Tuning a minibinder against type II secretion system protein N

The binder covers a largely hydrophobic sheet face, an exposed strand edge and part of a neighbouring helix on type II secretion system protein N from Rhodanobacter sp. 115. All structures and outcomes here are computed from models of the interface, not measured.

Target sequence: MGARVQGIWPMQLDADAQWQNVSVDENGRRVTLGNFHLHAQGNGGVIQLELGDDGTGPLQAAGHASLSPLSWRYTLVLKPRTNDPALRQWLAGFGKLAPDGSLQLHGSGGLARLTSRMEQ

Starting binder, 69 residues: NHFTFIINQPGPIKPENAEEIAEEIAEQIVEQAEEQADEEHAEEGLMAAYTIAMARYFIIRILVAPRRN

A model of the two together, with the target as the first chain:
Amino acid sequence: MGARVQGIWPMQLDADAQWQNVSVDENGRRVTLGNFHLHAQGNGGVIQLELGDDGTGPLQAAGHASLSPLSWRYTLVLKPRTNDPALRQWLAGFGKLAPDGSLQLHGSGGLARLTSRMEQ
Amino acid sequence: NHFTFIINQPGPIKPENAEEIAEEIAEQIVEQAEEQADEEHAEEGLMAAYTIAMARYFIIRILVAPRRN
């Protein structure tokens, strides 16, 4: 039983978001990533997230995440649609690119350490 | 009921401004939830806004993760 629940965790949810004109700053240079769509669906205390691009931008993206009060995990595949060296340099900062220029990312975390720390 | 948000990123994300941009995006999301929800659905709107803002913050943290060394 966590004493520090950050608000009410959604039990049921259906939401869509468009995230437009996404860009990052890489050492003073703007690297445009494009437009993305996020779908969030919460049921039974688990939030499923789906991420994709809209097909018009320089970066193709497909991602999925599961979030709960106890844990989180995600996978994300990124692939340039263009031969822009700045975009490839930005992507290469996360890891080794496949021969086609794509990058796979994943991560996970457990909340067991959070729960035990908060109890103290 | 479902909620739809359109978020325009205010500028390029970098490690030094990631929290500021996340806060500005969260403000856009909350404002849109308030516009979409009437009094009967205000709580549902806030929960949708909170979830989308949290997901966006998570994505922003991935995009600016340290890549030095």
């Amino acid at each position: 039983m966590g004493a520090r629940v950050q608000g009410i965790w959604p039990m049921q949810l259906d939401a869509d978001a468009q995230w437009q004109n996404v860009s990052v700053d890489e050492n003073g240079r703007r690297v445009t990533l494009g437009n993305f769509h996020l779908h969030a669906q919460g049921n039974g205390g688990v939030i499923q997230l789906e991420l994709g691009d809209d097909g018009t931008g320089p970066l193709q993206a497909a991602g999925h995440a599961s979030l709960s009060p106890l844990s989180w995990r995600y996978t994300l595949v990124l692939k340039p649609r263009t031969n822009d060296p700045a975009l490839r340099q930005w992507l290469a900062g996360f890891g080794k690119l496949a021969p086609d220029g794509s990058l796979q990312l994943h991560g996970s975390g457990g909340l067991a350490r959070l729960t035990s720390r908060m109890e103290q | 009921n479902h909620f739809t948000f359109i978020i325009n990123q205010p500028g390029p994300i970098k490690p030094e401004n990631a929290e500021e941009i996340a806060e500005e995006i969260a403000e856009q999301i909350v404002e849109q939830a308030e516009e979409q929800a009437d009094e009967e659905h205000a709580e549902e709107g806030l929960m949708a806004a909170y979830t989308i803002a949290m997901a966006r913050y998570f994505i922003i943290r991935i995009l600016v993760a340290p890549r030095r060394n």

Each variant makes substitutions in the baseline, the best binder so far.

Q: What does I59→L + L63→A do?

A: Predicted affinity is about the same, so the baseline stays. In the binder's second helix, L59 keeps target W19 and adds L51. A63 only grazes the target where leucine lay against W19 and W90, so a gain may offset a loss.

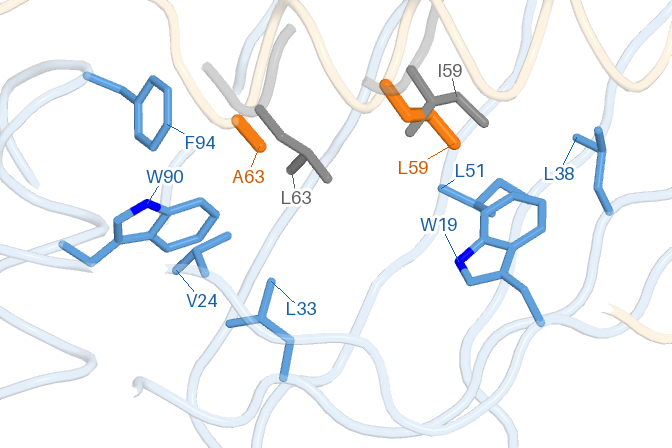
I59→L + L63→A near target W19, L51 and W90, with old side chains gray, new ones orange and target residues blue. Dashes in these pictures mark polar contacts in a single prediction; only those that persist from model to model count as bonds in the text.

Q: How does K14→E + Y50→F fare?

A: It is expected to reduce affinity. Loop residue E14 brings a negative charge beside target D25, making repulsion a likely cause. Binder R67 also loses its salt bridge to target E26. Neither residue at position 50 makes lasting contact.

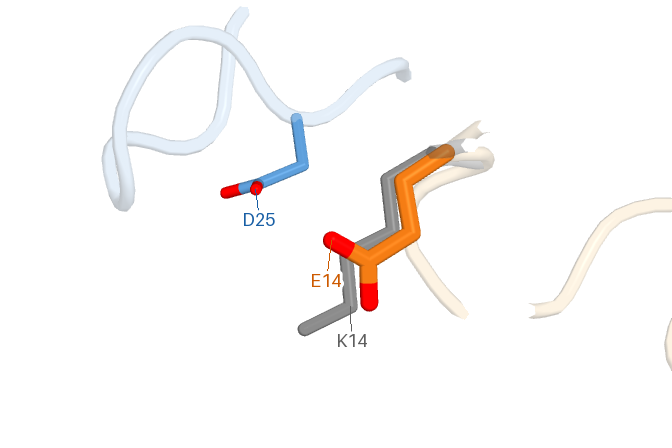
K14→E beside target D25.

Q: What follows from F5→L + L63→I?

A: This variant is expected to be a weaker binder. L5, in the binder's strand, still meets target A17, and I63 retains target W19 and W90. Binder I52 loses target A17, but the contacts otherwise explain little.

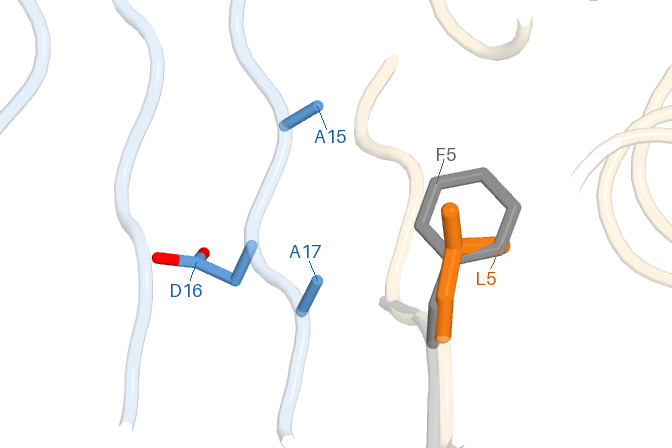
F5→L near target A15, D16 and A17.

Q: What about K14→T + R56→I?

A: The pair is expected to enhance affinity greatly, and becomes the baseline. T14 stays against target D25, while helix residue I56 keeps target W19 and adds L38. Replacing a charge with a hydrophobic side chain plausibly suits this nonpolar patch, though neither substitution is tested alone.

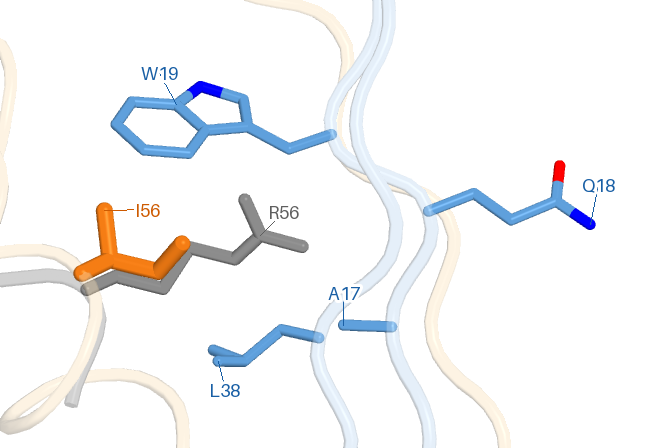
R56→I near target W19 and L38.

Q: How does F5→W + I56→Q compare?

A: It is expected to be a weaker binder. W5 reaches target A15 as well as A17, but polar Q56 gives up target L38, and binder H2 loses a hydrogen bond to target D14. These losses may outweigh the added packing.

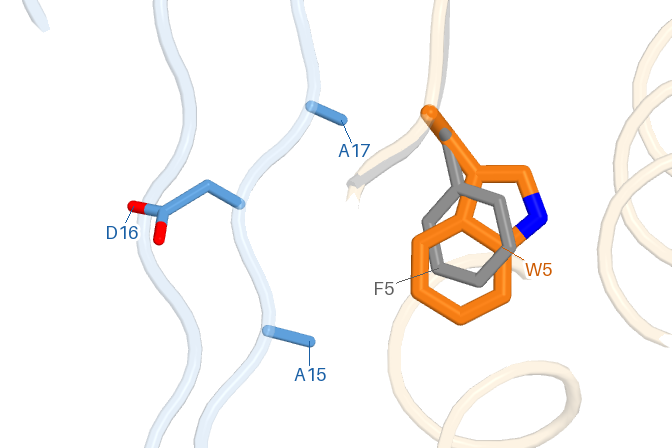
F5→W near target A15, D16 and A17.

Q: What does F5→Y + E43→I do?

A: Expected affinity holds level, and neither substitution is kept. Y5 preserves the backbone hydrogen bonds to target D16 and Q18 and rests on A17, suggesting that a similar ring fits. Helix position 43 has no stable target contact either way.

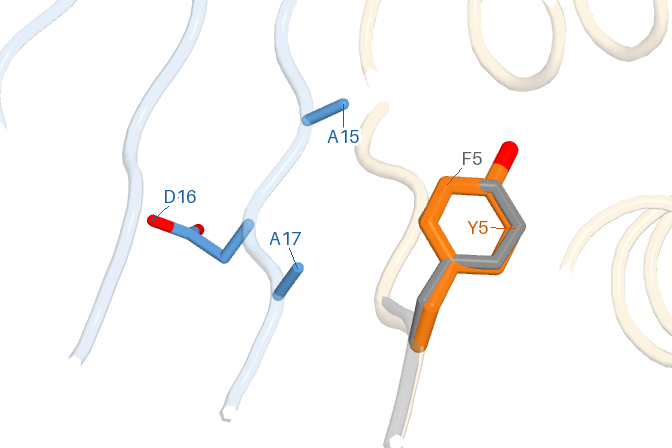
F5→Y near target A15, D16 and A17.

Q: What follows from G45→V + F58→R?

A: This variant is expected to be a stronger binder and becomes the baseline. Helix residue R58 keeps target W72 but loses Y74, binder H2 gains target A15, and position 45 remains without a steady partner. The contacts do not clearly explain the improvement.

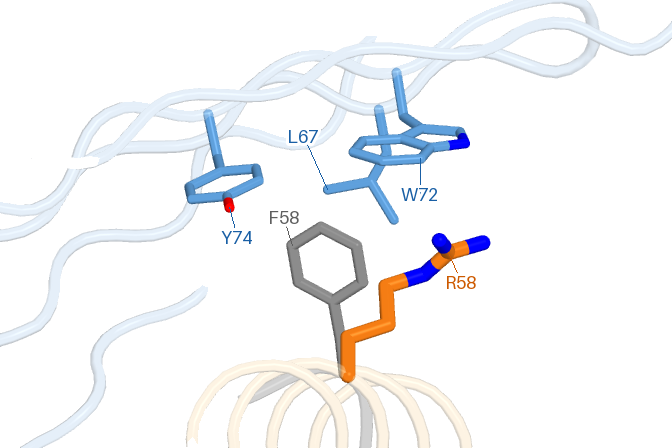
F58→R near target L67, W72 and Y74.

Q: How does F5→L + I7→V fare?

A: It is expected to reduce affinity. Both smaller strand residues keep their contacts, but binder F3 loses its backbone pairing with target D14, and binder H2 leaves target A15. The start of the strand may be less firmly seated.

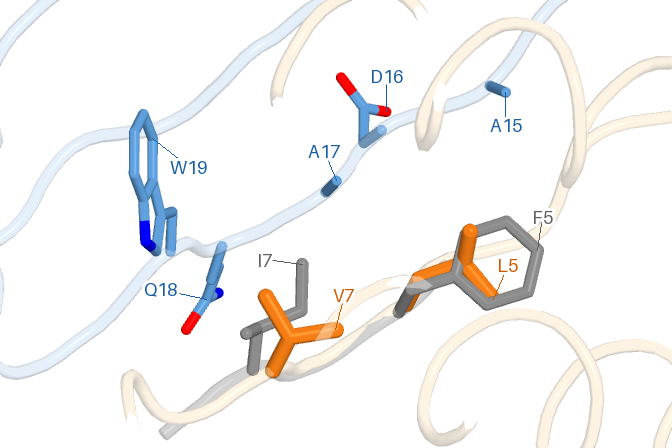
F5→L + I7→V along target A15 to W19.

Q: What about I25→V + T51→Q?

A: Predicted affinity is essentially unchanged, and the baseline stands. In the first helix, V25 loses isoleucine's contact with target W19. In the second, Q51 adds target P10 to L13 and I47, while binder R58 leaves target W72. These changes may cancel.

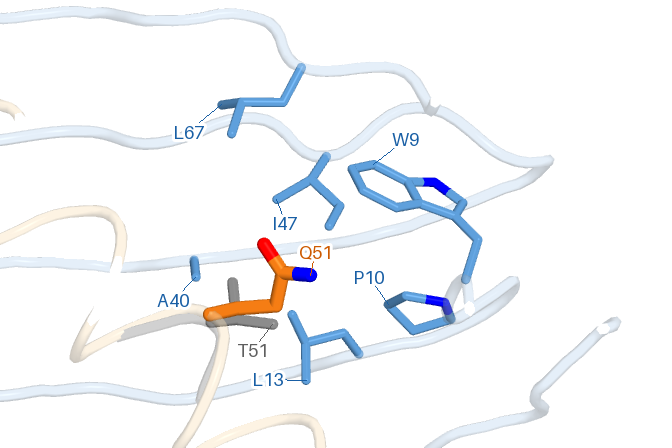
T51→Q near target P10, L13 and I47.

Q: What does I6→E + I62→V do?

A: Little change in affinity is expected, so the pair is dropped. Strand position 6 only brushes target Q18 before and after. Helix residue V62 loosens the contact with target Y74, suggesting that close packing there is dispensable.

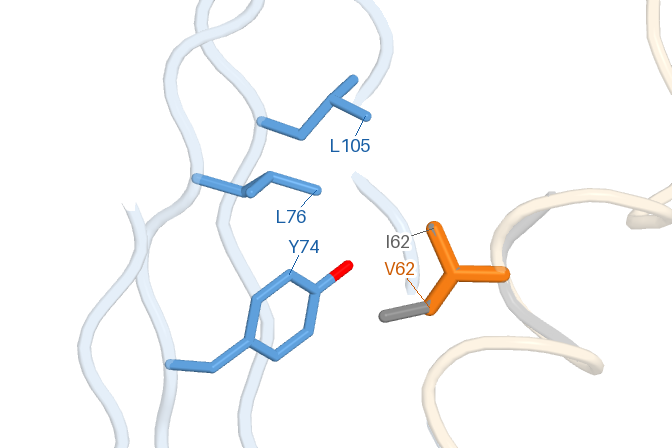
I62→V near target Y74, L76 and L105.

Q: How does F5→W + Q9→H compare?

A: It is expected to be a weaker binder. Loop residue H9 keeps a hydrogen bond to target W19 but loses glutamine's links to target Q20, V22 and S23. W5 shifts from target A17 to A15. Either change could unsettle the strand edge.

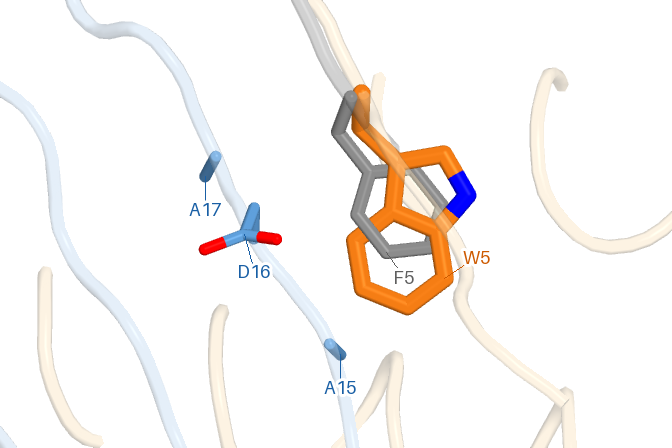
F5→W beside target A15, D16 and A17.

Q: What follows from F5→N + I62→W?

A: The pair is expected to reduce affinity sharply. N5 retains its contacts but offers less nonpolar surface. W62 trades target Y74 for L76, F94 and L105, while binder R58 and I59 lose target W72 and L51, respectively. The bulky ring may displace the helix.

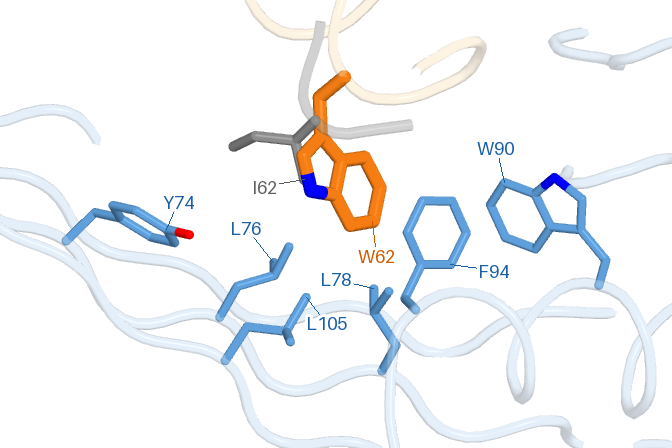
I62→W near target Y74, L76, F94 and L105.

Q: How does I6→M + I62→R fare?

A: Predicted affinity is similar, leaving the baseline in place. M6 settles against target Q18, and R62 hydrogen bonds to target Y74 and lies against L105. Binder I59 loses target L51, perhaps offsetting these gains.

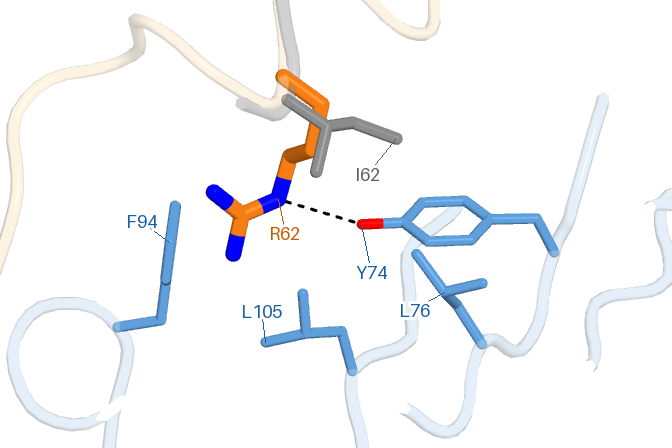
I62→R near target Y74 and L105.

Q: What does F5→L + I7→L do?

A: It is expected to reduce affinity. Both positions keep their backbone pairing, but L7 no longer rests on target W19, and binder H2 loses its hydrogen bond to target D14. Side-chain shape appears to matter along this strand.

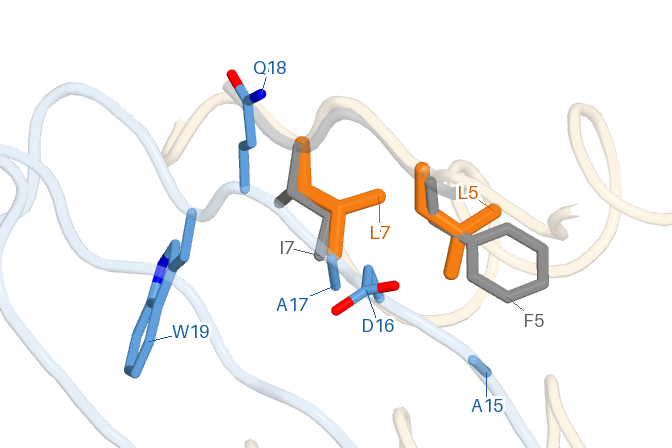
F5→L + I7→L along target A15 to W19.

Q: What about T4→A + L63→R?

A: This variant is expected to be a much weaker binder. Strand position 4 skims target D16 either way. R63 loses leucine's packing against target V24 and W90, and binder R67 loses its salt bridge to target E26 and hydrogen bond to W90. A charge probably fits this hydrophobic site poorly.

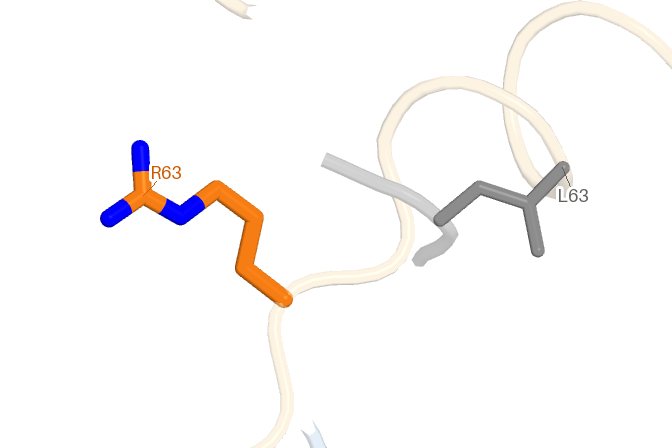
L63→R with the old binder laid onto the new pose and no target residue close enough to draw.

Q: How does P12→Q + L63→Y compare?

A: It is expected to be a weaker binder. Loop residue Q12 adds a hydrogen bond to target D25, and Y63 adds target W19 and L33, so the contacts do not explain the decline. Lost proline rigidity or crowding by tyrosine may contribute.

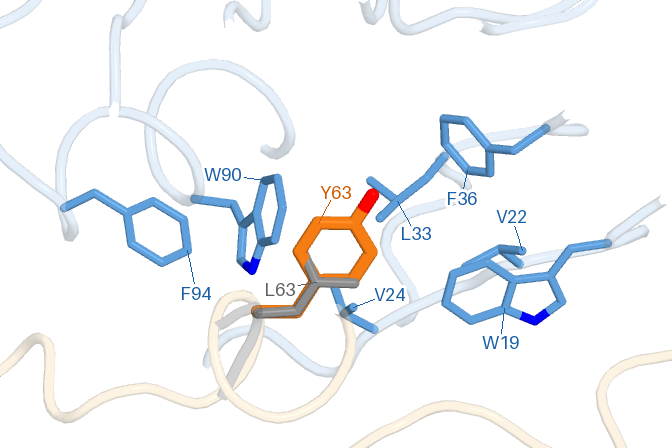
L63→Y near target W19, V24, L33 and W90.

The best design carries K14→T + G45→V + R56→I + F58→R and is expected to be a much stronger binder than the start.

Final sequence: NHFTFIINQPGPITPENAEEIAEEIAEQIVEQAEEQADEEHAEEVLMAAYTIAMAIYRIIRILVAPRRN

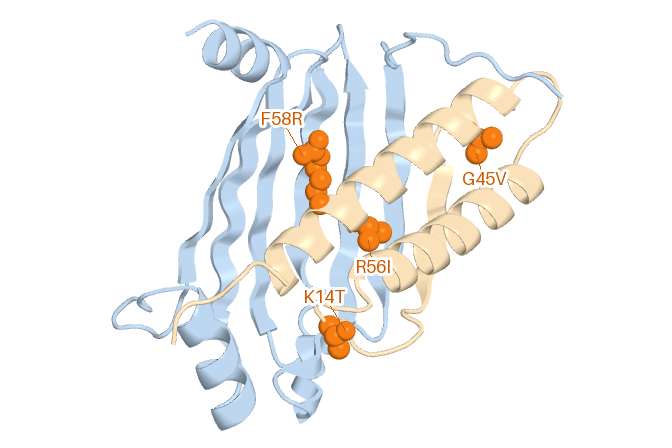
The final complex, with the target pale blue, the binder pale orange and side chains that differ from the start as orange spheres.

The predictions favor a binder that pairs its backbone with the target's strand edge through F3, F5, I7, Q9 and I13. Binder I7, I25, I56, I59 and I60 surround target W19 with hydrophobic side chains. Binder L63 covers target V24 and W90, while binder R67 supplies a positive charge for target E26.

Because the substitutions come in pairs, preferences at single positions are inferences. The models favor phenylalanine or tyrosine at binder position 5, isoleucine at 7 and 56, glutamine at 9, proline at 12, neutral threonine at 14 and leucine at 63, where alanine is tolerated alongside L59. V45 and R58 are favored together, and positions 6, 43, 51 and 62 allow some variety. The predictions argue against a negative charge beside target D25, polar residues at binder position 56, leucine, tryptophan or asparagine at 5, tryptophan at 62, and charged or bulky aromatic side chains at 63.